Mutating a nanobody against swinepox virus protein C9

The target is the uncharacterized protein C9 of swinepox virus.

Target sequence: MNRNMWIVLSCVLYMIYICNGRDVLLYPPHKKTNKVIVKCNGYTNSTYSILYWMVGNNNTFVEQLNSDHYKEKKYNSTEKNEHMYKLRTDLIIYNITSEMEMTKLTCVLSDIYTPIKASIILNNLWSCLNTTQV

Starting nanobody, numbered sequentially along the chain: EVQLVESGGGVVQPGGSLRLSCAASGFTISNYVMYWYRQAAGIERELIARIGTDGSTSYVDSVKGRFTISRDNSENTMYLQMNSLRAEDTGLYYCAAENNDPSLEELKLYWGQGTLVTVSS

The two are predicted to dock like this:
């Protein structure tokens, strides 16, 4: 295994640890400046689950943020494998700045049980992937 | 304009009762799943109760048996009856509404601004 493959595996393993063992998955976006979409999938067998985004270390709801920069798009649930439901909520970021790339983004699967969270900082992701020289 | 407005919060002694209201405007709650969340100082919002469009209810264990969620679609209002209040019930109480129409590609989720409940001796 060459050095570039080892670095890529390390980035992938880091992403797996963020979503460890639970059904909240983040899909890393490509780096763009005009529009970035961070996709979050939640998997649940609960009939009363909500999947939503929070931004920053103070966990601000997207609806409280400047809509010129942040929007949230929620999708209908779809049944997946024997009454397991898939939820999807996208965080849409317009005209991303360097400060926004350093901002923590958190997707939350919430119901009557302990919530499951997954977080990402886009600058960390994109810096890690750049070392693969793809 | 879509709004959810909570009311009924206040100061109450342990063992007391309060009834919270969540009045909706700009939409009808009949097609919405309704939720109560609470937030204590320094803690993230936690779901405490939920009521479906069919009237089905769910509660977190810490409030089960003490709190009752209900809805009155004709008044476009959801309620939370809180009995046997404890100091740990102190916090800011938010309502939320999410449409549950599987025919729509995009769902809407609305949040209220919160009403403060303080349980102190």
């Amino acid at each position: 295994m060459n050095r570039n493959m080892w670095i890529v595996l390390s980035c992938v393993l880091y992403m797996i640890y963020i979503c460890n063992g639970r059904d909240v998955l983040l899909y890393p976006p490509h780096k763009k400046t005009n529009k970035v979409i961070v996709k979050c999938n939640g998997y649940t067998n609960s009939t009363y689950s909500i999947l939503y985004w929070m931004v920053g270390n103070n966990n601000t709801f997207v609806e409280q943020l400047n809509s010129d920069h942040y929007k949230e798009k929620k999708y209908n649930s779809t049944e997946k494998n024997e009454h397991m439901y898939k939820l999807r909520t996208d965080l849409i970021i317009y005209n991303i700045t360097s400060e926004m790339e350093m901002t923590k983004l958190t997707c939350v699967l919430s119901d009557i049980y302990t919530p499951i969270k997954a977080s990402i900082i886009l600058n960390n992701l994109w810096s890690c992937l750049n070392t693969t020289q793809v | 304009e879509v709004q959810l407005v909570e009311s009924g919060g206040g100061v109450v002694q342990p063992g007391g009762s309060l009834r919270l209201s969540c009045a909706a405007s700009g939409f009808t709650i009949s097609n919405y799943v309704m939720y109560w969340y609470r937030q204590a100082a320094g803690i993230e919002r936690e779901l405490i109760a939920r009521i479906g469009t069919d009237g089905s209810t769910s509660y977190v264990d810490s409030v089960k048996g003490r709190f009752t969620i209900s809805r009155d679609n004709s008044e476009n209002t959801m309620y939370l009856q809180m009995n046997s209040l404890r100091a740990e019930d102190t916090g800011l109480y938010y309502c939320a509404a999410e449409n549950n129409d599987p025919s729509l590609e995009e769902l809407k989720l609305y949040w209220g601004q919160g009403t403060l409940v303080t349980v102190s001796s």

Every structure and binding outcome described here is a computational prediction, not a measurement.

1. Q: What does Gly52Trp/Leu109Arg do to the starting nanobody? A: It is predicted to diminish binding, so the starting design remains the incumbent. Binder Gly52, in CDR2, has no stable contact, while Leu109, in CDR3, rests against target Ile50 and Lys74. Arginine would bring a positive charge to a hydrophobic spot beside a lysine, a plausible mismatch. However, the mutant cannot be placed reliably on the target, and the bulky tryptophan could also be responsible.

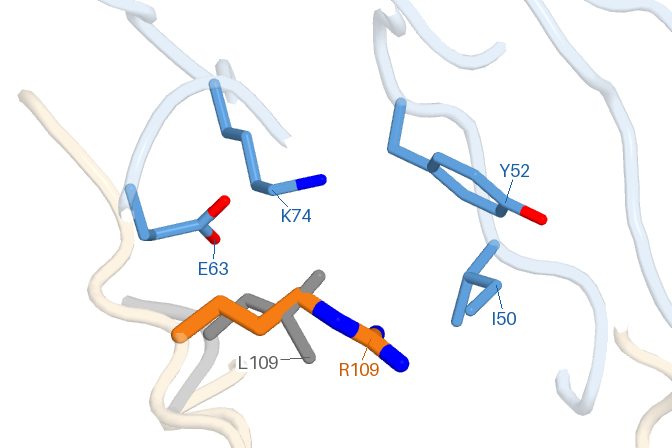
Leu109Arg near target Ile50, Tyr52, Glu63 and Lys74, with the old side chain gray, the new one orange and target residues blue. Throughout, dashed lines are the polar contacts of just the one model drawn; the discussion ignores those that don't recur across predictions.

2. Q: How does Gly52Phe/Ser56Arg fare? A: This pair is also predicted to diminish binding and is dropped. Neither CDR2 residue touches the target consistently in the incumbent, and both become much larger. Crowding near target Tyr48 is possible, but there is no dependable model of the complex to show it.

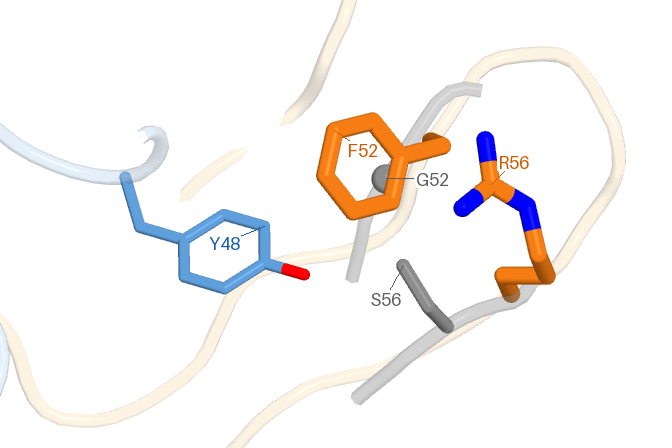
Gly52Phe/Ser56Arg beside target Tyr48.

3. Q: What about Gly52Lys/Glu105Ser? A: Predicted binding is about the same, and the incumbent stays. Binder Glu105, in CDR3, lies against target Tyr75 and shares a backbone hydrogen bond with target Asn76. Serine could keep such a bond, since it needs no particular side chain, but the mutant's placement is too uncertain to tell.

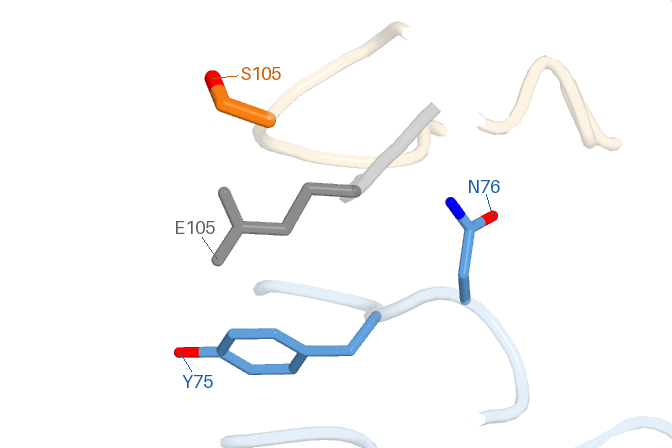
Glu105Ser with target Tyr75 and Asn76.

4. Q: What follows from Ser58Tyr/Glu105Lys? A: The mutations are predicted to diminish binding, and neither is kept. One puts a large ring in CDR2, where Ser58 only grazes target Tyr48. The other reverses a charge beside target Tyr75. No clear binding arrangement emerges, so the cause stays open.

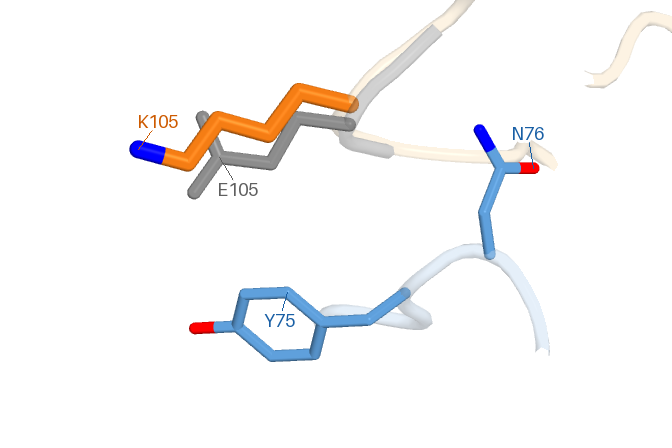
Glu105Lys with target Tyr75 and Asn76.

5. Q: What happens with Ser58Ala/Leu107Ile? A: It is predicted to boost binding greatly and becomes the incumbent. Binder residue 58 goes from brushing target Tyr48 to sitting against target Ile112, a natural partner for alanine's methyl group. In CDR3, Ile107 keeps leucine's backbone hydrogen bond with target Lys74 and its contacts with Lys74, Tyr75 and Asn76. Elsewhere, binder Tyr35 gains a hydrogen bond to the backbone of target Tyr48, while binder Pro102 loses its backbone bond to Asn76. This mutant alone cannot divide the credit.

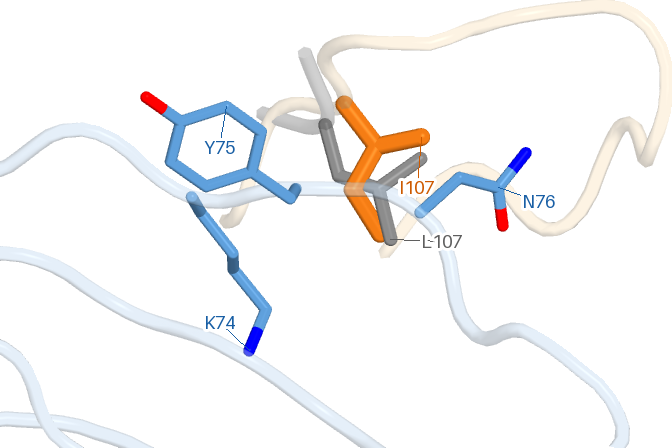
Leu107Ile alongside target Lys74, Tyr75 and Asn76.

6. Q: What does Gly52Leu do on its own? A: It is predicted to diminish binding sharply and is discarded. The incumbent's glycine just reaches target Tyr48, and with leucine there the nanobody has no reliable placement. This loop may lack room for leucine, or may depend on a backbone shape that glycine adopts more easily.

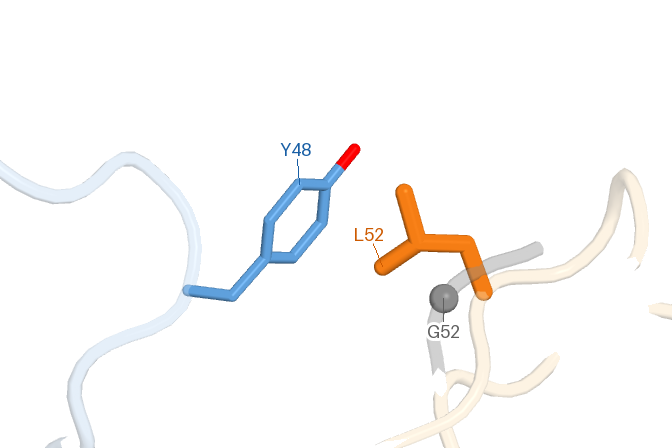
Gly52Leu next to target Tyr48.

7. Q: What is the effect of the reversion Ala58Ser? A: Restoring serine is predicted to diminish binding greatly, so Ala58 stays. Serine still touches target Ile112, but binder Glu44 loses its hydrogen bond to target Asn59, and binder Trp111 trades contact with target Glu63 for Ile50. This single change shows that alanine matters in the incumbent. A methyl group may suit Ile112 better than a hydroxyl does, although the local contacts do not explain so large an effect.

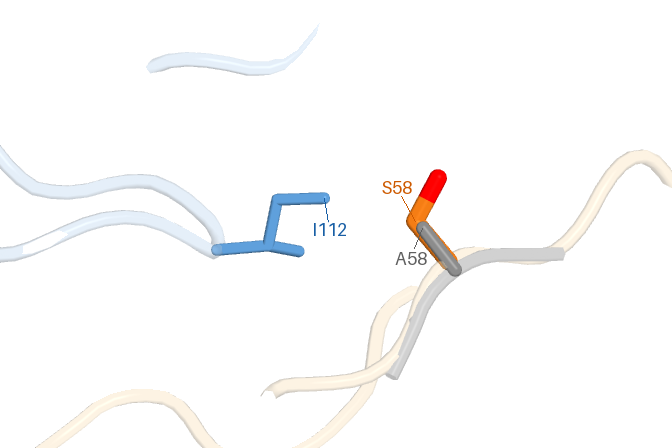
Ala58Ser against target Ile112.

8. Q: How does Arg50Asn/Leu104Gln compare? A: Predicted binding holds roughly level, and the incumbent is retained. In CDR2, Asn50 keeps arginine's contact with target Tyr48 but gives up the salt bridge to target Asp111. In CDR3, Gln104 preserves the backbone hydrogen bond to target Asn76. A new salt bridge between binder Arg45 and target Glu63 may offset the lost one.

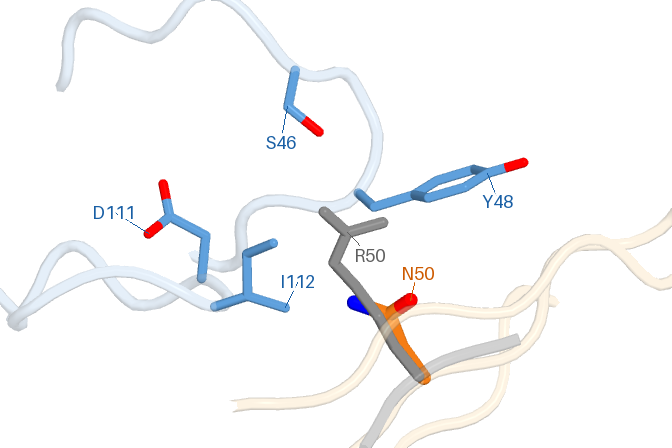
Arg50Asn among target Ser46, Tyr48, Asp111 and Ile112.

9. Q: Where does Gly52Ile/Asp54Ser lead? A: It is predicted to diminish binding and is set aside. Binder Ile52 now presses against target Tyr48, while its CDR2 neighbor at 54 loses a faint contact with that residue. Farther off, binder Leu109 parts from target Lys74, and binder Trp111 from target Phe61. The added bulk may win a local contact at the price of shifting the wider interface.

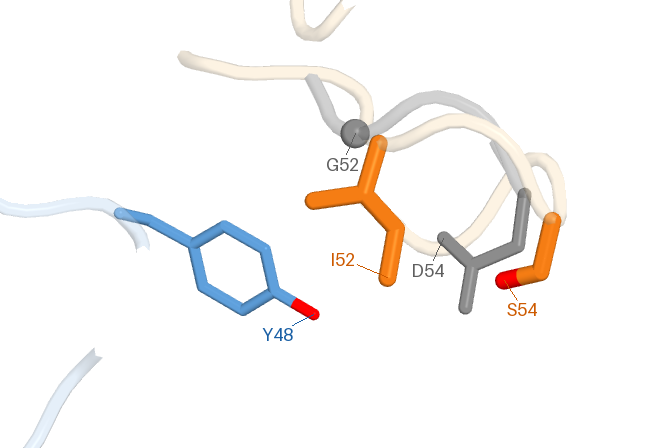
Gly52Ile/Asp54Ser around target Tyr48.

10. Q: What does Ser103Arg/Leu104Asp do in CDR3? A: The pair is predicted to diminish binding, leaving the incumbent in place. Binder Arg103, like serine, hardly reaches target Asn76, and Asp104 loses the backbone hydrogen bond that leucine makes to it. Binder Asp101 loses its bond to Asn76 too, though Pro102 gains one, and binder Ala58 leaves target Ile112. The new side chains probably alter how the loop sits.

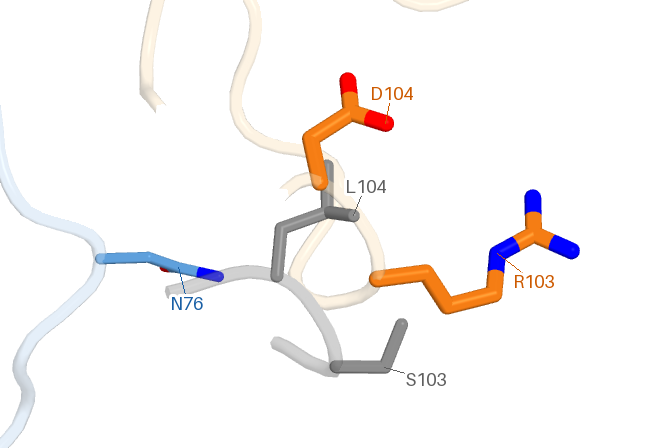
Ser103Arg/Leu104Asp near target Asn76.

11. Q: And Glu105Val/Ile107Glu? A: These mutations are predicted to diminish binding severely and are not kept. In the incumbent, residues 105 and 107 pair their backbones with target Asn76 and Lys74, respectively, and Ile107 lies along target residues 74 to 76. A charged glutamate may be costly to bury there, but the mutant yields no trustworthy complex, and valine's share is unknown.

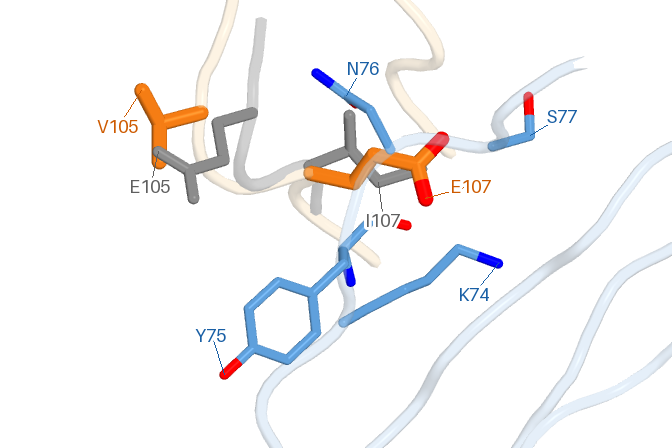
Glu105Val/Ile107Glu with target Lys74, Tyr75, Asn76 and Ser77.

12. Q: What comes of shortening a CDR3 side chain with Glu98Asp? A: It is predicted to boost binding slightly, making this mutant the incumbent. Binder Asp98 keeps the salt bridge to target Lys74 and now nestles against target Ile50 instead of that lysine. The shorter acid may fit a little better, although binder Asp101 and Glu105 both lose backbone hydrogen bonds to target Asn76.

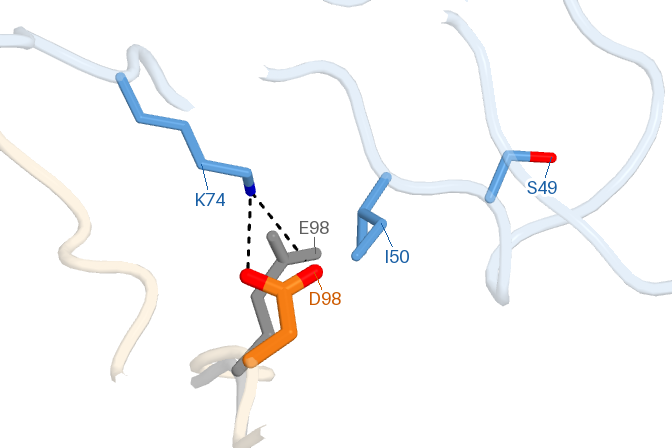
Glu98Asp with target Ser49, Ile50 and Lys74.

13. Q: How does Arg50Met/Ile107Ser turn out? A: Predicted binding is essentially unchanged, so neither mutation is adopted. Binder Met50 still touches target Tyr48 but loses arginine's contact with Ile112 and salt bridge to Asp111. Binder Ser107 replaces isoleucine's packing with hydrogen bonds to target Lys74 and the backbone of Tyr75. These bonds, with a new salt bridge from binder Glu105 to target Lys73, may balance the losses.

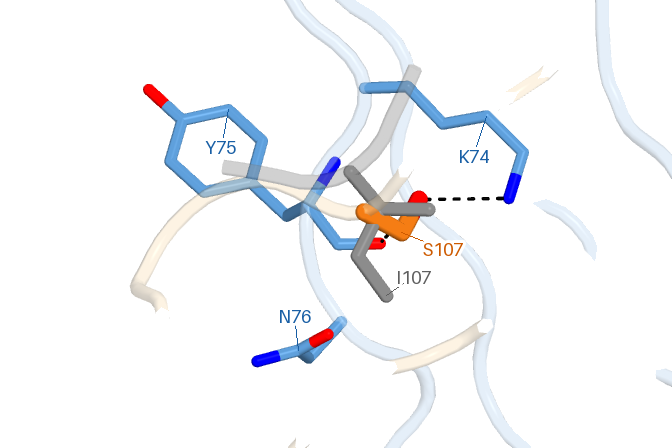
Ile107Ser beside target Lys74, Tyr75 and Asn76.

14. Q: What is the result of Val33Leu/Tyr59Trp? A: It is predicted to diminish binding, and the incumbent stands. Neither larger side chain finds a new partner: CDR1 residue 33 still rests on target Tyr48, and CDR2 residue 59 still only skims target Ile112. Among other shifts, binder Asp98 and Trp111 lose contact with target Ile50 and Phe61, respectively, hinting that the extra volume disturbs the fit.

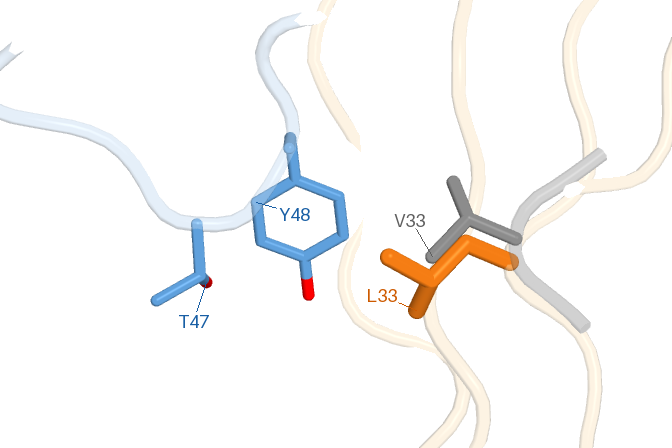
Val33Leu by target Thr47 and Tyr48.

15. Q: What does Asp98Leu/Lys108Ile change? A: This CDR3 pair is predicted to boost binding and gives the new incumbent. Binder Leu98 surrenders the salt bridge to target Lys74 and the contact with Ile50, and only brushes target Thr47. Residue 108 has no stable contact before or after. Direct contacts therefore do not explain the gain. Binder Asp101 and Glu105 do recover their backbone bonds to target Asn76, so one or both mutations may favor a better loop shape.

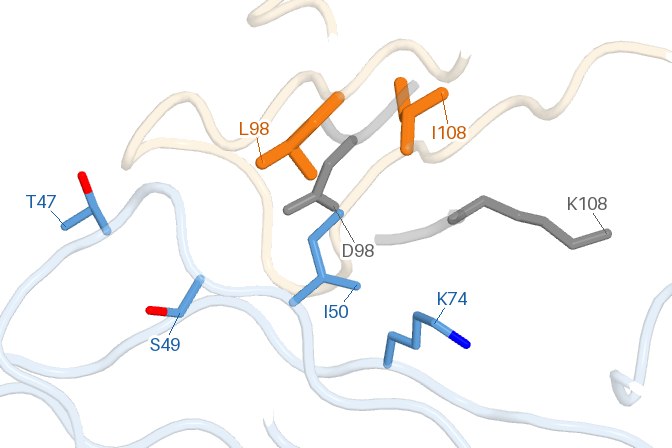
Asp98Leu/Lys108Ile with target Thr47, Ser49, Ile50 and Lys74.

16. Q: How about Pro102His/Leu104Gln? A: Binding is predicted to stay much the same, and the incumbent carries on. Binder His102 lies against target Asn76 and hydrogen-bonds to it, where proline makes only glancing contact. Gln104 keeps the existing backbone bond to Asn76. An added polar contact may bring little because it replaces hydrogen bonds to water.

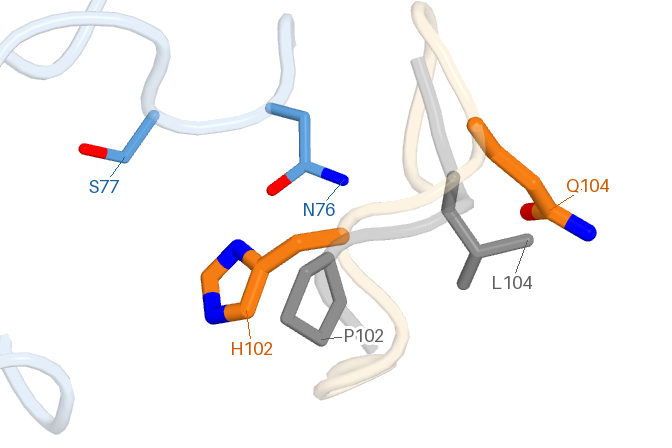
Pro102His/Leu104Gln near target Asn76 and Ser77.

17. Q: What does Gly52Ala/Ala58Asp do in CDR2? A: It leaves predicted binding about level and is not carried forward. Binder Ala52 makes fuller contact with target Tyr48 than glycine does, and Asp58 stays against target Ile112, while binder Trp111 loses touch with target Phe61 and Glu63. The mutations might offset each other, but the result cautions against assuming that position 58 must be hydrophobic.

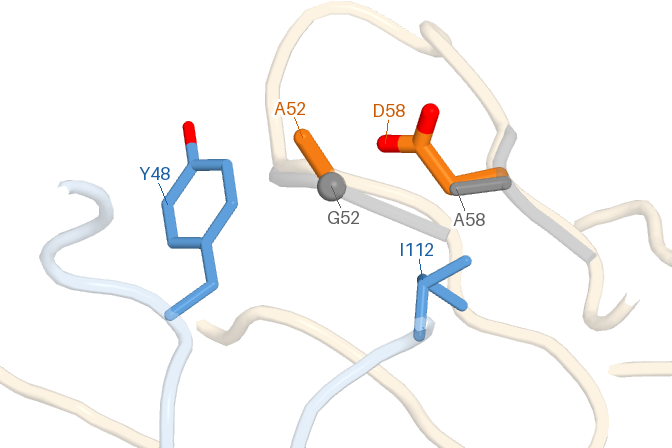
Gly52Ala/Ala58Asp with target Tyr48 and Ile112.

18. Q: What is the effect of Ile107Val? A: Predicted binding scarcely moves, and isoleucine stays. Valine keeps the backbone hydrogen bond with target Lys74 and the contacts with target Lys74 and Asn76. Both side chains branch close to the backbone, and isoleucine's extra carbon appears to add little.

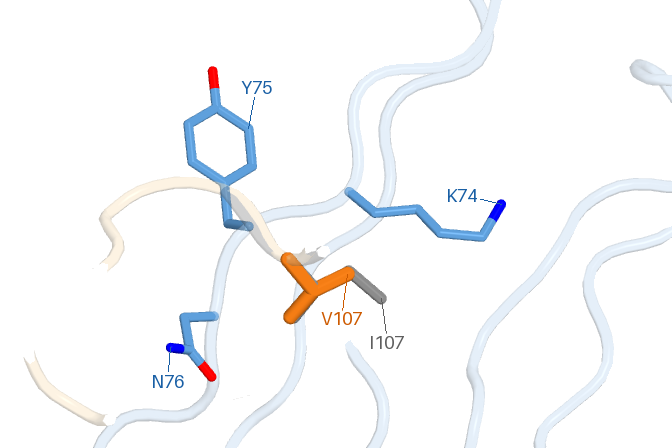
Ile107Val alongside target Lys74, Tyr75 and Asn76.

The best design overall is mutant 15, which carries Ser58Ala/Glu98Leu/Leu107Ile/Lys108Ile. Together these mutations are predicted to boost binding greatly over the start, and the interface is modelled with confidence.

Final sequence: EVQLVESGGGVVQPGGSLRLSCAASGFTISNYVMYWYRQAAGIERELIARIGTDGSTAYVDSVKGRFTISRDNSENTMYLQMNSLRAEDTGLYYCAALNNDPSLEEIILYWGQGTLVTVSS

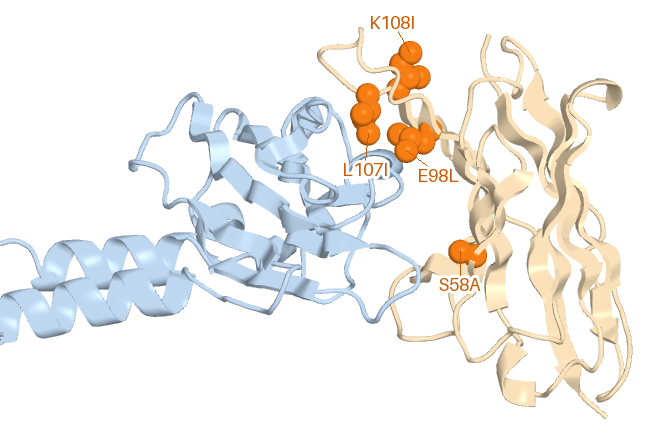
The whole final complex, with the target pale blue, the binder pale orange and the side chains that differ from the start as orange spheres.

So what does C9 want from a binder? The predictions favor a CDR3 that runs along target Lys73 to Asn76, with the backbones of binder residues 100, 101, 104 and 105 bonding to Asn76 and that of 107 to Lys74. Isoleucine or valine suits position 107, and serine is tolerated alongside Met50. Leu98 and Ile108 are favored as a pair, even at the cost of a salt bridge.

Around that loop, the favored design covers hydrophobic target residues. Binder Val33 and Arg50 meet target Tyr48, binder Tyr35 and Leu109 meet Ile50, binder Leu47, Ala58 and Val60 meet Ile112, and binder Arg45 and Trp111 meet Phe61. Binder Glu44, Arg45, Arg50 and Glu106 form salt bridges with target Lys117, Glu63, Asp111 and Lys73, respectively, though the Arg50 bridge appears replaceable.

In CDR2, the predictions favor alanine over serine at 58 and keeping glycine at 52. Alanine and lysine at 52 each break even within a pair, but every mutant with a large hydrophobic residue there fares worse. On the weaker evidence of paired mutations, the predictions also argue against Asp104, Glu107, Arg109 and extra bulk at binder positions 33 and 59.